# Antibody variants against bacterial ribosomal protein bL27

The starting design was an antibody Fv modelled against a patch of loops and strands on bL27, a protein of the bacterial large ribosomal subunit.

Target: MAHKKAGGSGHNGRDSNPKYRGVKVADGQEVLPGGVIIRQCGTHFHPGEGTDIGRDYTIFAITQGVVKFQRVGKTGKRVVVLPKAN

Starting design: VH: QVQLVESGGGVVRPGRSLRLSCAASGFTLSGGLMNWVRQAPGKGLEWVAYIILKYSPTYYRDSVKGRFTISRDDSKNTLYLQMNSLRTEDTAVYYCARSLPIYYGGLSGYAAMDVWGLGTTVTVSS VL: DIVMTQSPLSLSVTPGEPASISCRSSQSLLFSYGLQLLDWYLQKPGHSPQLLIYLASNRASGVPDRFSGSGSGTEYTLKISRVEAEDVGVYYCMQARQYPYTFGQGTKLEIK

Modelled complex:
């Protein structure tokens, strides 16, 4: 399309790519079951333990706990939900 | 107006199966989180399992995992609990219950059960 | 599993008088944003449970304002400012902080 990207700024802290603005829960924050963690247009982040992915590529919590973003291999990214230590 | 009605309970011997139904009216089983909770005779409440409806992931307490399975029939707006390899300790009134959506300061998800069904009785005895 | 302990287990109250039910958890129920993952339910005789209080202090829709919840961490209280005949039943607290979700053993409230 002709409306080209005008050098948009990214979200806080991680990736400056505007298409990653679907991250709804930061690393280290807690979630409830059914809580949305990431909305995305493709599988930029993959689901891991305590999470699942929908047909629309949304990653959401299936258990409660603490969100942790993990690197998988060279270029992969995964999101997990881990039990919080008391 | 919002209503949940369970059915399919009965008396069965250990090792047999039963399928419980939870029919919803006044809302569509298309989103949200639905629970099964049971209550043994003269005892308190015990959470059993839930399903997150939009994507259908399920979670079960350990004592029923592998024996119980939640499923759904969207055309009938009905949730099911398939209970296999029943044991005497599964004897209870079974309720289905809808979780309340929580939205607070960017947090989203489900907690508390705000709509409960009427319950259906399962008796497992030799 | 988080153990939920209710006290008292039985309570007999004169109509119009206050009642207080406590619930203690074996681990903190504190969650993000200062939320406490503790809910209260009432099961009236012959009926299914109904939600009274969610997240420790929020009244569910349709619940009279004579019901209130408070508490933090491991100690929670449900108060009924003026008990009415319709309040008879078994009160349960439930934690949603950690799987499996667990209930207290129940507090039976009766009218004197």
């Amino acid at each position: 399309m002709a409306h080209k990207k005008a050098g948009g700024s990214g979200h806080n802290g991680r990736d400056s790519n505007p298409k990653y603005r679907g991250v709804k829960v930061a690393d280290g924050q807690e979630v409830l079951p059914g809580g949305v963690i990431i909305r995305q247009c493709g599988t930029h982040f993959h689901p891991g333990e305590g999470t699942d992915i929908g047909r629309d590529y949304t990653i959401f919590a299936i258990t409660q706990g603490v969100v942790k973003f993990q690197r998988v291999g060279k270029t992969g990214k995964r999101v997990v939900v881990l039990p919080k230590a008391n | 107006q919002v209503q949940l009605v369970e059915s399919g309970g009965g008396v069965v011997r250990p090792g047999r199966s039963l399928r419980l139904s939870c029919a919803a009216s006044g809302f569509t089983l298309s989103g949200g989180l639905m629970n099964w909770v049971r209550q043994a005779p003269g005892k308190g409440l015990e959470w059993v399992a839930y399903i997150i409806l939009k994507y259908s992931p399920t979670y079960y307490r350990d004592s029923v995992k592998g024996r119980f399975t939640i499923s759904r029939d969207d055309s009938k707006n009905t949730l099911y609990l398939q209970m296999n390899s029943l044991r005497t300790e599964d004897t209870a009134v079974y309720y289905c219950a809808r979780s309340l959506p929580i939205y607070y300061g960017g947090l989203s998800g489900y907690a508390a059960m705000d709509v409960w069904g009427l319950g259906t009785t399962v008796t497992v005895s030799s | 599993d988080i153990v939920m302990t209710q006290s008292p287990l039985s309570l007999s109250v004169t109509p119009g008088e206050p009642a207080s039910i406590s619930c203690r958890s074996s681990q903190s129920l504190l969650f993000s944003y200062g939320l406490q993952l503790l809910d209260w339910y009432l099961q009236k005789p012959g009926h299914s449970p109904q939600l009274l209080i969610y997240l420790a202090s929020n009244r569910a829709s349709g619940v009279p304002d004579r019901f209130s919840g408070s508490g933090s961490g491991t100690e929670y209280t449900l108060k009924i400012s003026r008990v009415e005949a319709e309040d008879v039943g078994v009160y349960y607290c439930m934690q949603a902080r950690q799987y499996p979700y667990t209930f207290g053993q129940g507090t039976k409230l009766e009218i004197k």

All structures and outcomes here were computed, and none was tested experimentally. Numbering is sequential along each chain; antibody residues carry VH or VL, and unprefixed residues belong to the target.

The Fv surrounded the target's L32–G34 loop. VH L33 and VH Y50 lay against P33, while VH I102, VH L107, VL F31 and VL L37 gathered around L32. CDR-H2 covered F60 and I62, and the VL loops made polar contacts with E30 and Q64.

## 1. VH K54I

Isoleucine replaced a CDR-H2 lysine that only grazed D56. The mutant ranked lower than the start, which remained the reference, meaning the best design so far. No reliable pose emerged, but losing a positive charge near the aspartate may have mattered.

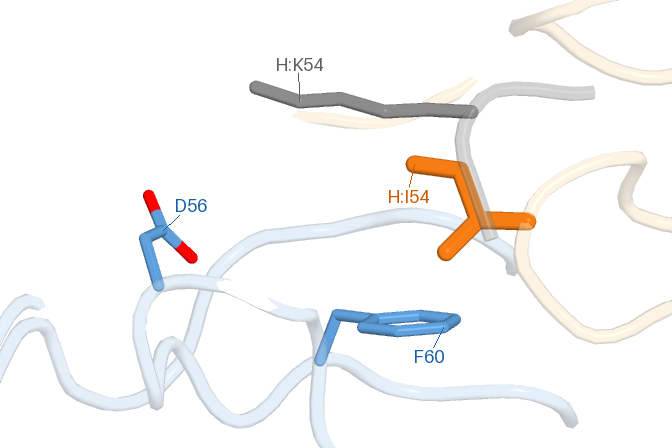
VH K54I near D56 and F60, with the old side chain gray, the new one orange and target residues blue. Each close-up shows one of several predicted models, with close polar atoms joined by dashes; the discussion ignores those that don't recur across predictions.

## 2. VH L107D

This swap put aspartate in place of a CDR-H3 leucine resting on L32. The predicted effect was negative, and the Fv could not be placed with confidence. A carboxylate is costly to strip of water and probably suited this nonpolar neighbor poorly.

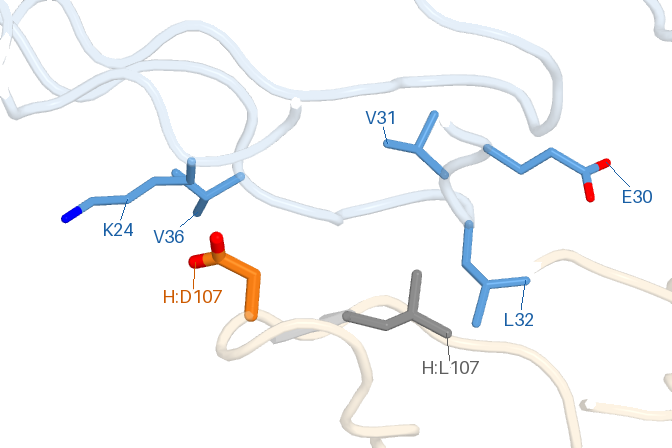
VH L107D overlaid on the earlier design's pose, with V31, L32 and V36.

## 3. VL F31K

VL F31, which lay across E30, V31 and L32 from CDR-L1, became lysine. The calculation disfavored the swap and left the pose uncertain. Despite the acidic E30 nearby, the site seemed to prefer a nonpolar side chain.

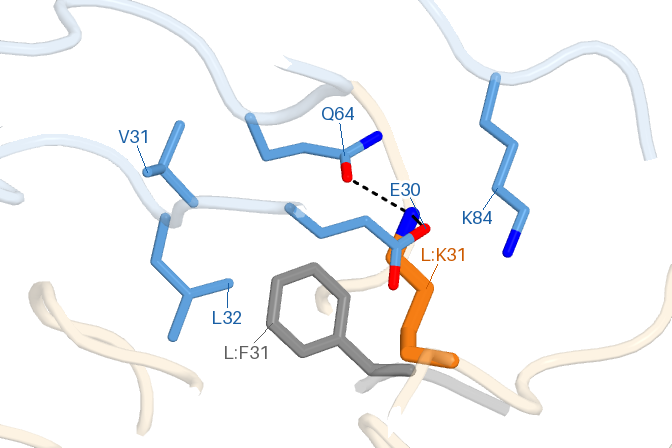
VL F31K beside E30, V31 and L32.

## 4. VL F31I

The same phenylalanine on E30–L32 was changed to isoleucine. The ranking was essentially unchanged, so the start stayed the reference. Isoleucine reached only E30, and VL R97 lost its backbone hydrogen bond to Q64. However, VH S108 gained a backbone bond with L32 and VL L37 met Q64, which may have compensated.

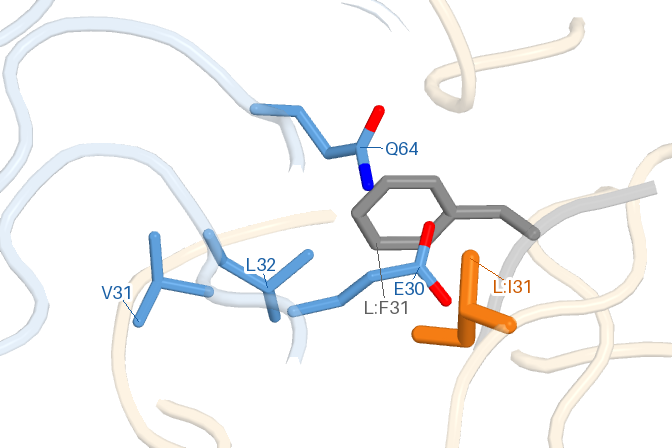
VL F31I with E30, V31, L32 and Q64.

## 5. VH G109P

Proline replaced a CDR-H3 glycine that skimmed L32 through G35. This mutant ranked far lower and gave no dependable pose. Proline adds bulk and restricts the backbone, and either could have kept CDR-H3 from fitting against the target loop.

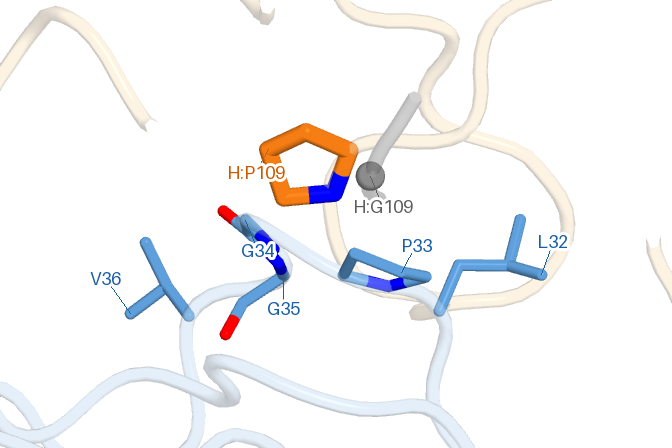
VH G109P superimposed on the earlier design's pose, alongside L32 through V36.

## 6. VL Y99T

In CDR-L3, a tyrosine leaning on T63 became threonine. The predicted effect was positive, and this became the reference. Threonine sat against Q64 and hydrogen-bonded to it through both backbone and side chain. VL Q98 also reached Q64 and VH Y55 bonded to D56, while the VH L107–L32 contact and VL R97–Q64 bond lapsed. The smaller polar residue probably fitted better beside Q64.

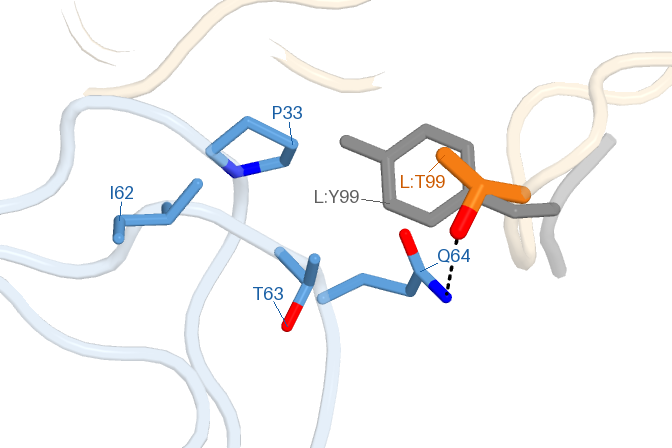
VL Y99T near T63 and Q64.

## 7. VH Y50S

Serine replaced the CDR-H2 tyrosine that pressed on P33 and hydrogen-bonded to the I62 backbone. The swap was strongly disfavored against the new reference. Serine made no lasting contact, and CDR-H2 also lost contacts with G34, D56 and F60, although VH Y59 picked up a bond to I62. Serine was presumably too short to span the gap.

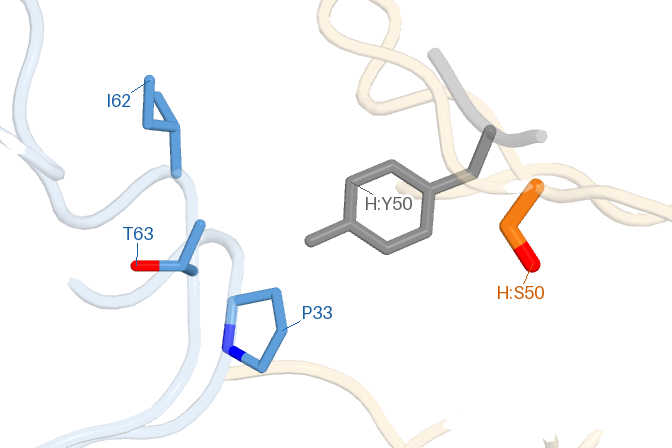
VH Y50S with P33, I62 and T63.

## 8. VH Y55R

VH Y55, touching G54 and F60 and hydrogen-bonding to D56, was changed to arginine. The mutant ranked higher, and the swap was carried forward with VL Y99T. Arginine lay along D52, I53 and F60 and formed a salt bridge with D52. Next door, VH K54 now paired with D56 and touched F60. Matching two positive charges to two aspartates, with F60 still covered, likely explained the gain.

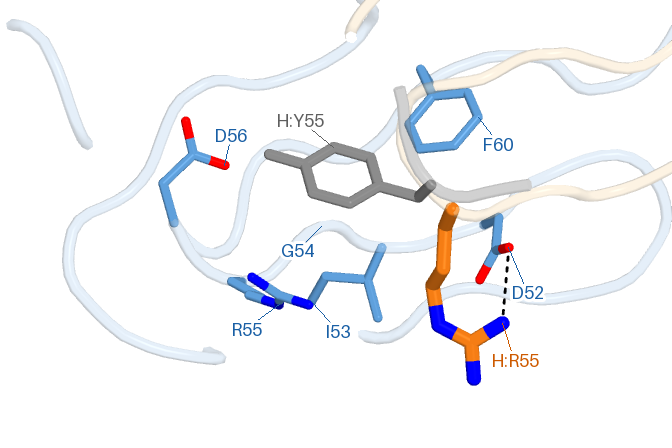
VH Y55R among D52, I53, D56 and F60.

## 9. VH Y50L

Leucine was next to replace the tyrosine contacting P33 and the I62 backbone. The predicted effect was strongly negative. Like serine, leucine found no stable contact, and VH Y59 engaged I62 instead. Hydrophobicity alone was apparently insufficient, suggesting a need for tyrosine's reach, ring or hydroxyl.

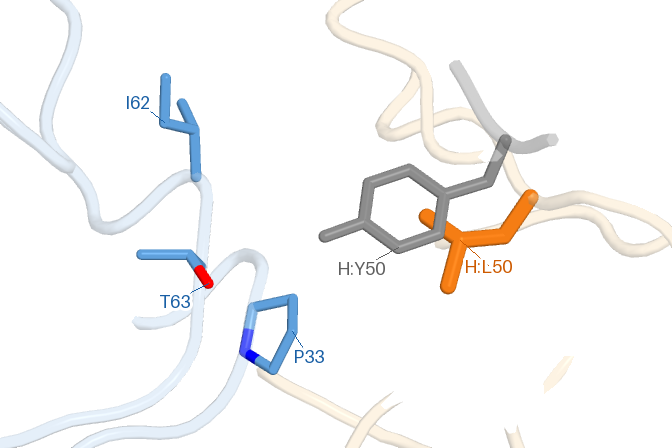
VH Y50L facing P33, I62 and T63.

## 10. VH L33K

The CDR-H1 leucine against P33 became lysine. This mutant fell far below the reference. Lysine hardly reached P33, VH Y50 lost both its contacts, and VH I52 left I62. A charge here probably disturbed the whole nonpolar cluster.

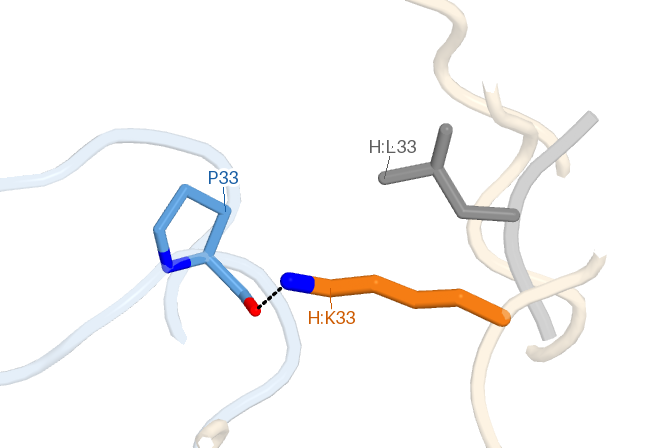
VH L33K next to P33.

## 11. VL Y101H

Histidine replaced a CDR-L3 tyrosine that just brushed P33. The calculation heavily disfavored it. Histidine held no consistent contact, and CDR-H3 changed partners: VH Y104 met L32, VH L107 met V25, and VH S108 lost its bond to the V36 backbone. The tyrosine may have supported CDR-H3, since its own slight contact hardly explained the drop.

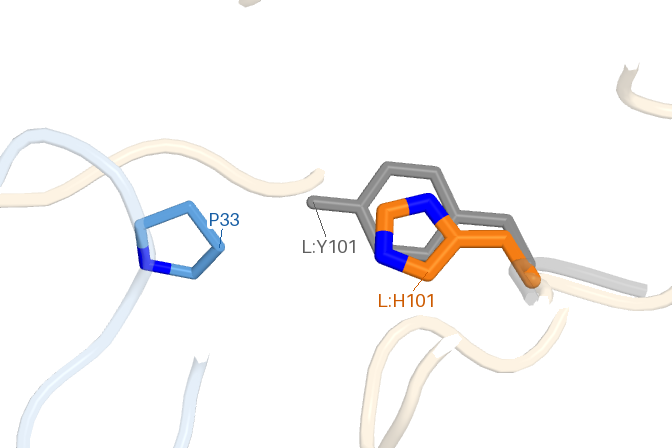
VL Y101H near P33.

## 12. VL F31R

The CDR-L1 phenylalanine spanning E30–L32 was swapped for arginine. It ranked much lower. Arginine formed a salt bridge with E30 but left V31 and L32. VH L107 took up contact with all three, and the VH S108–V36 bond disappeared. As with lysine, charge seemed a poor substitute for nonpolar surface.

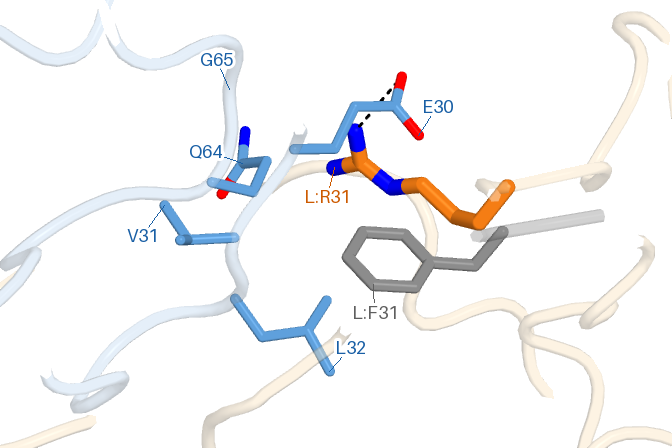
VL F31R alongside E30, V31 and L32.

## 13. VL R97Q

Glutamine replaced a CDR-L3 arginine that paired with E30 but sat near the positive K84. The predicted effect was neutral, and the swap was not kept. Its backbone bonded to Q64, VH I102 gained contact with L32, and VL Q98 left Q64. Relief of repulsion may have offset the lost salt bridge.

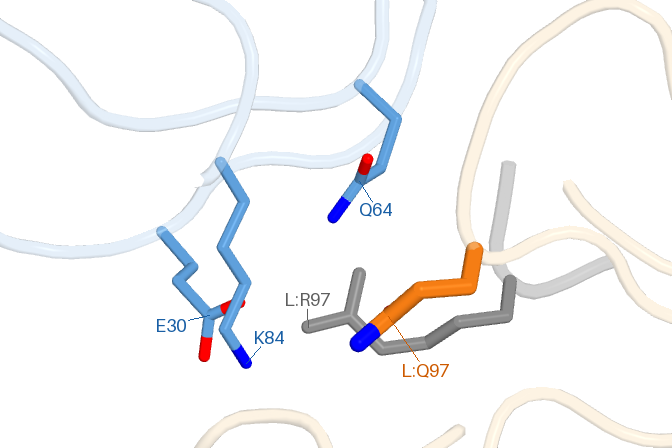
VL R97Q with E30, Q64 and K84.

## 14. VH Y110A

VH Y110 in CDR-H3, which covered G34 and shared a backbone hydrogen bond with P33, became alanine. The mutant ranked lower. The backbone bond survived but the G34 contact did not, suggesting that the ring contributed useful packing.

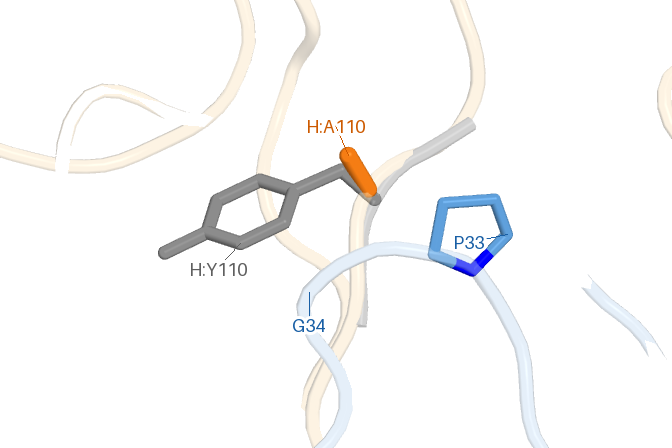
VH Y110A beside P33 and G34.

## 15. VH A111I

Isoleucine replaced a CDR-H3 alanine with no persistent target contact. The calculation favored this mutant, making it the reference. Isoleucine did not engage the target either, but VH I102 gained contact with L32, VL Y33 bonded to the E30 backbone, and the VL A96 backbone bonded to Q64. Packing of VL L37 on L32 and VL Q98 on Q64 was lost. The benefit was probably indirect, perhaps through firmer support of the binding loops.

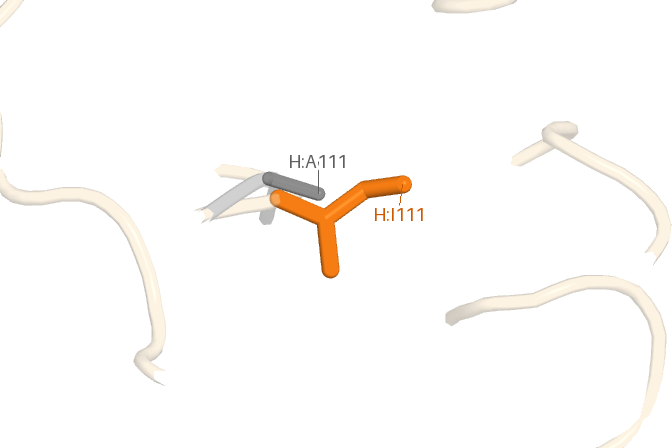
VH A111I, with no target residue close enough to draw.

## The best design and what the predictions favor

The best design combined VH Y55R/A111I with VL Y99T. It ranked far higher than the start and had a confidently predicted interface.

Final design: VH: QVQLVESGGGVVRPGRSLRLSCAASGFTLSGGLMNWVRQAPGKGLEWVAYIILKRSPTYYRDSVKGRFTISRDDSKNTLYLQMNSLRTEDTAVYYCARSLPIYYGGLSGYIAMDVWGLGTTVTVSS VL: DIVMTQSPLSLSVTPGEPASISCRSSQSLLFSYGLQLLDWYLQKPGHSPQLLIYLASNRASGVPDRFSGSGSGTEYTLKISRVEAEDVGVYYCMQARQTPYTFGQGTKLEIK

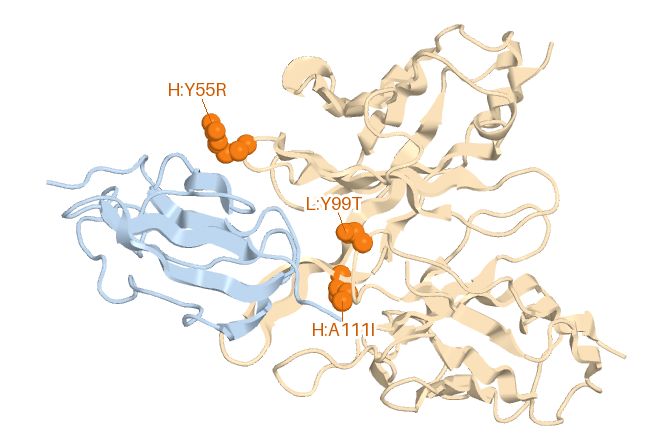
The final complex, with the target pale blue, the binder pale orange and side chains changed from the start as orange spheres.

The predictions favor an uncharged, largely nonpolar enclosure for L32–G34: leucines at VH 33 and VH 107, tyrosines at VH 50 and VH 110, and phenylalanine or isoleucine at VL 31. VH G109, VH I111 and VL Y101 appear to support that fit despite little direct contact.

At the edges, they favor VH K54 and VH R55 opposite D56 and D52, and threonine over tyrosine at VL 99, although neighboring CDR-L3 backbone groups supplied the final bonds to Q64. They disfavor putting charge into the enclosure, even when a salt bridge forms, as well as proline at VH 109 and smaller replacements for the tyrosines around P33 and G34.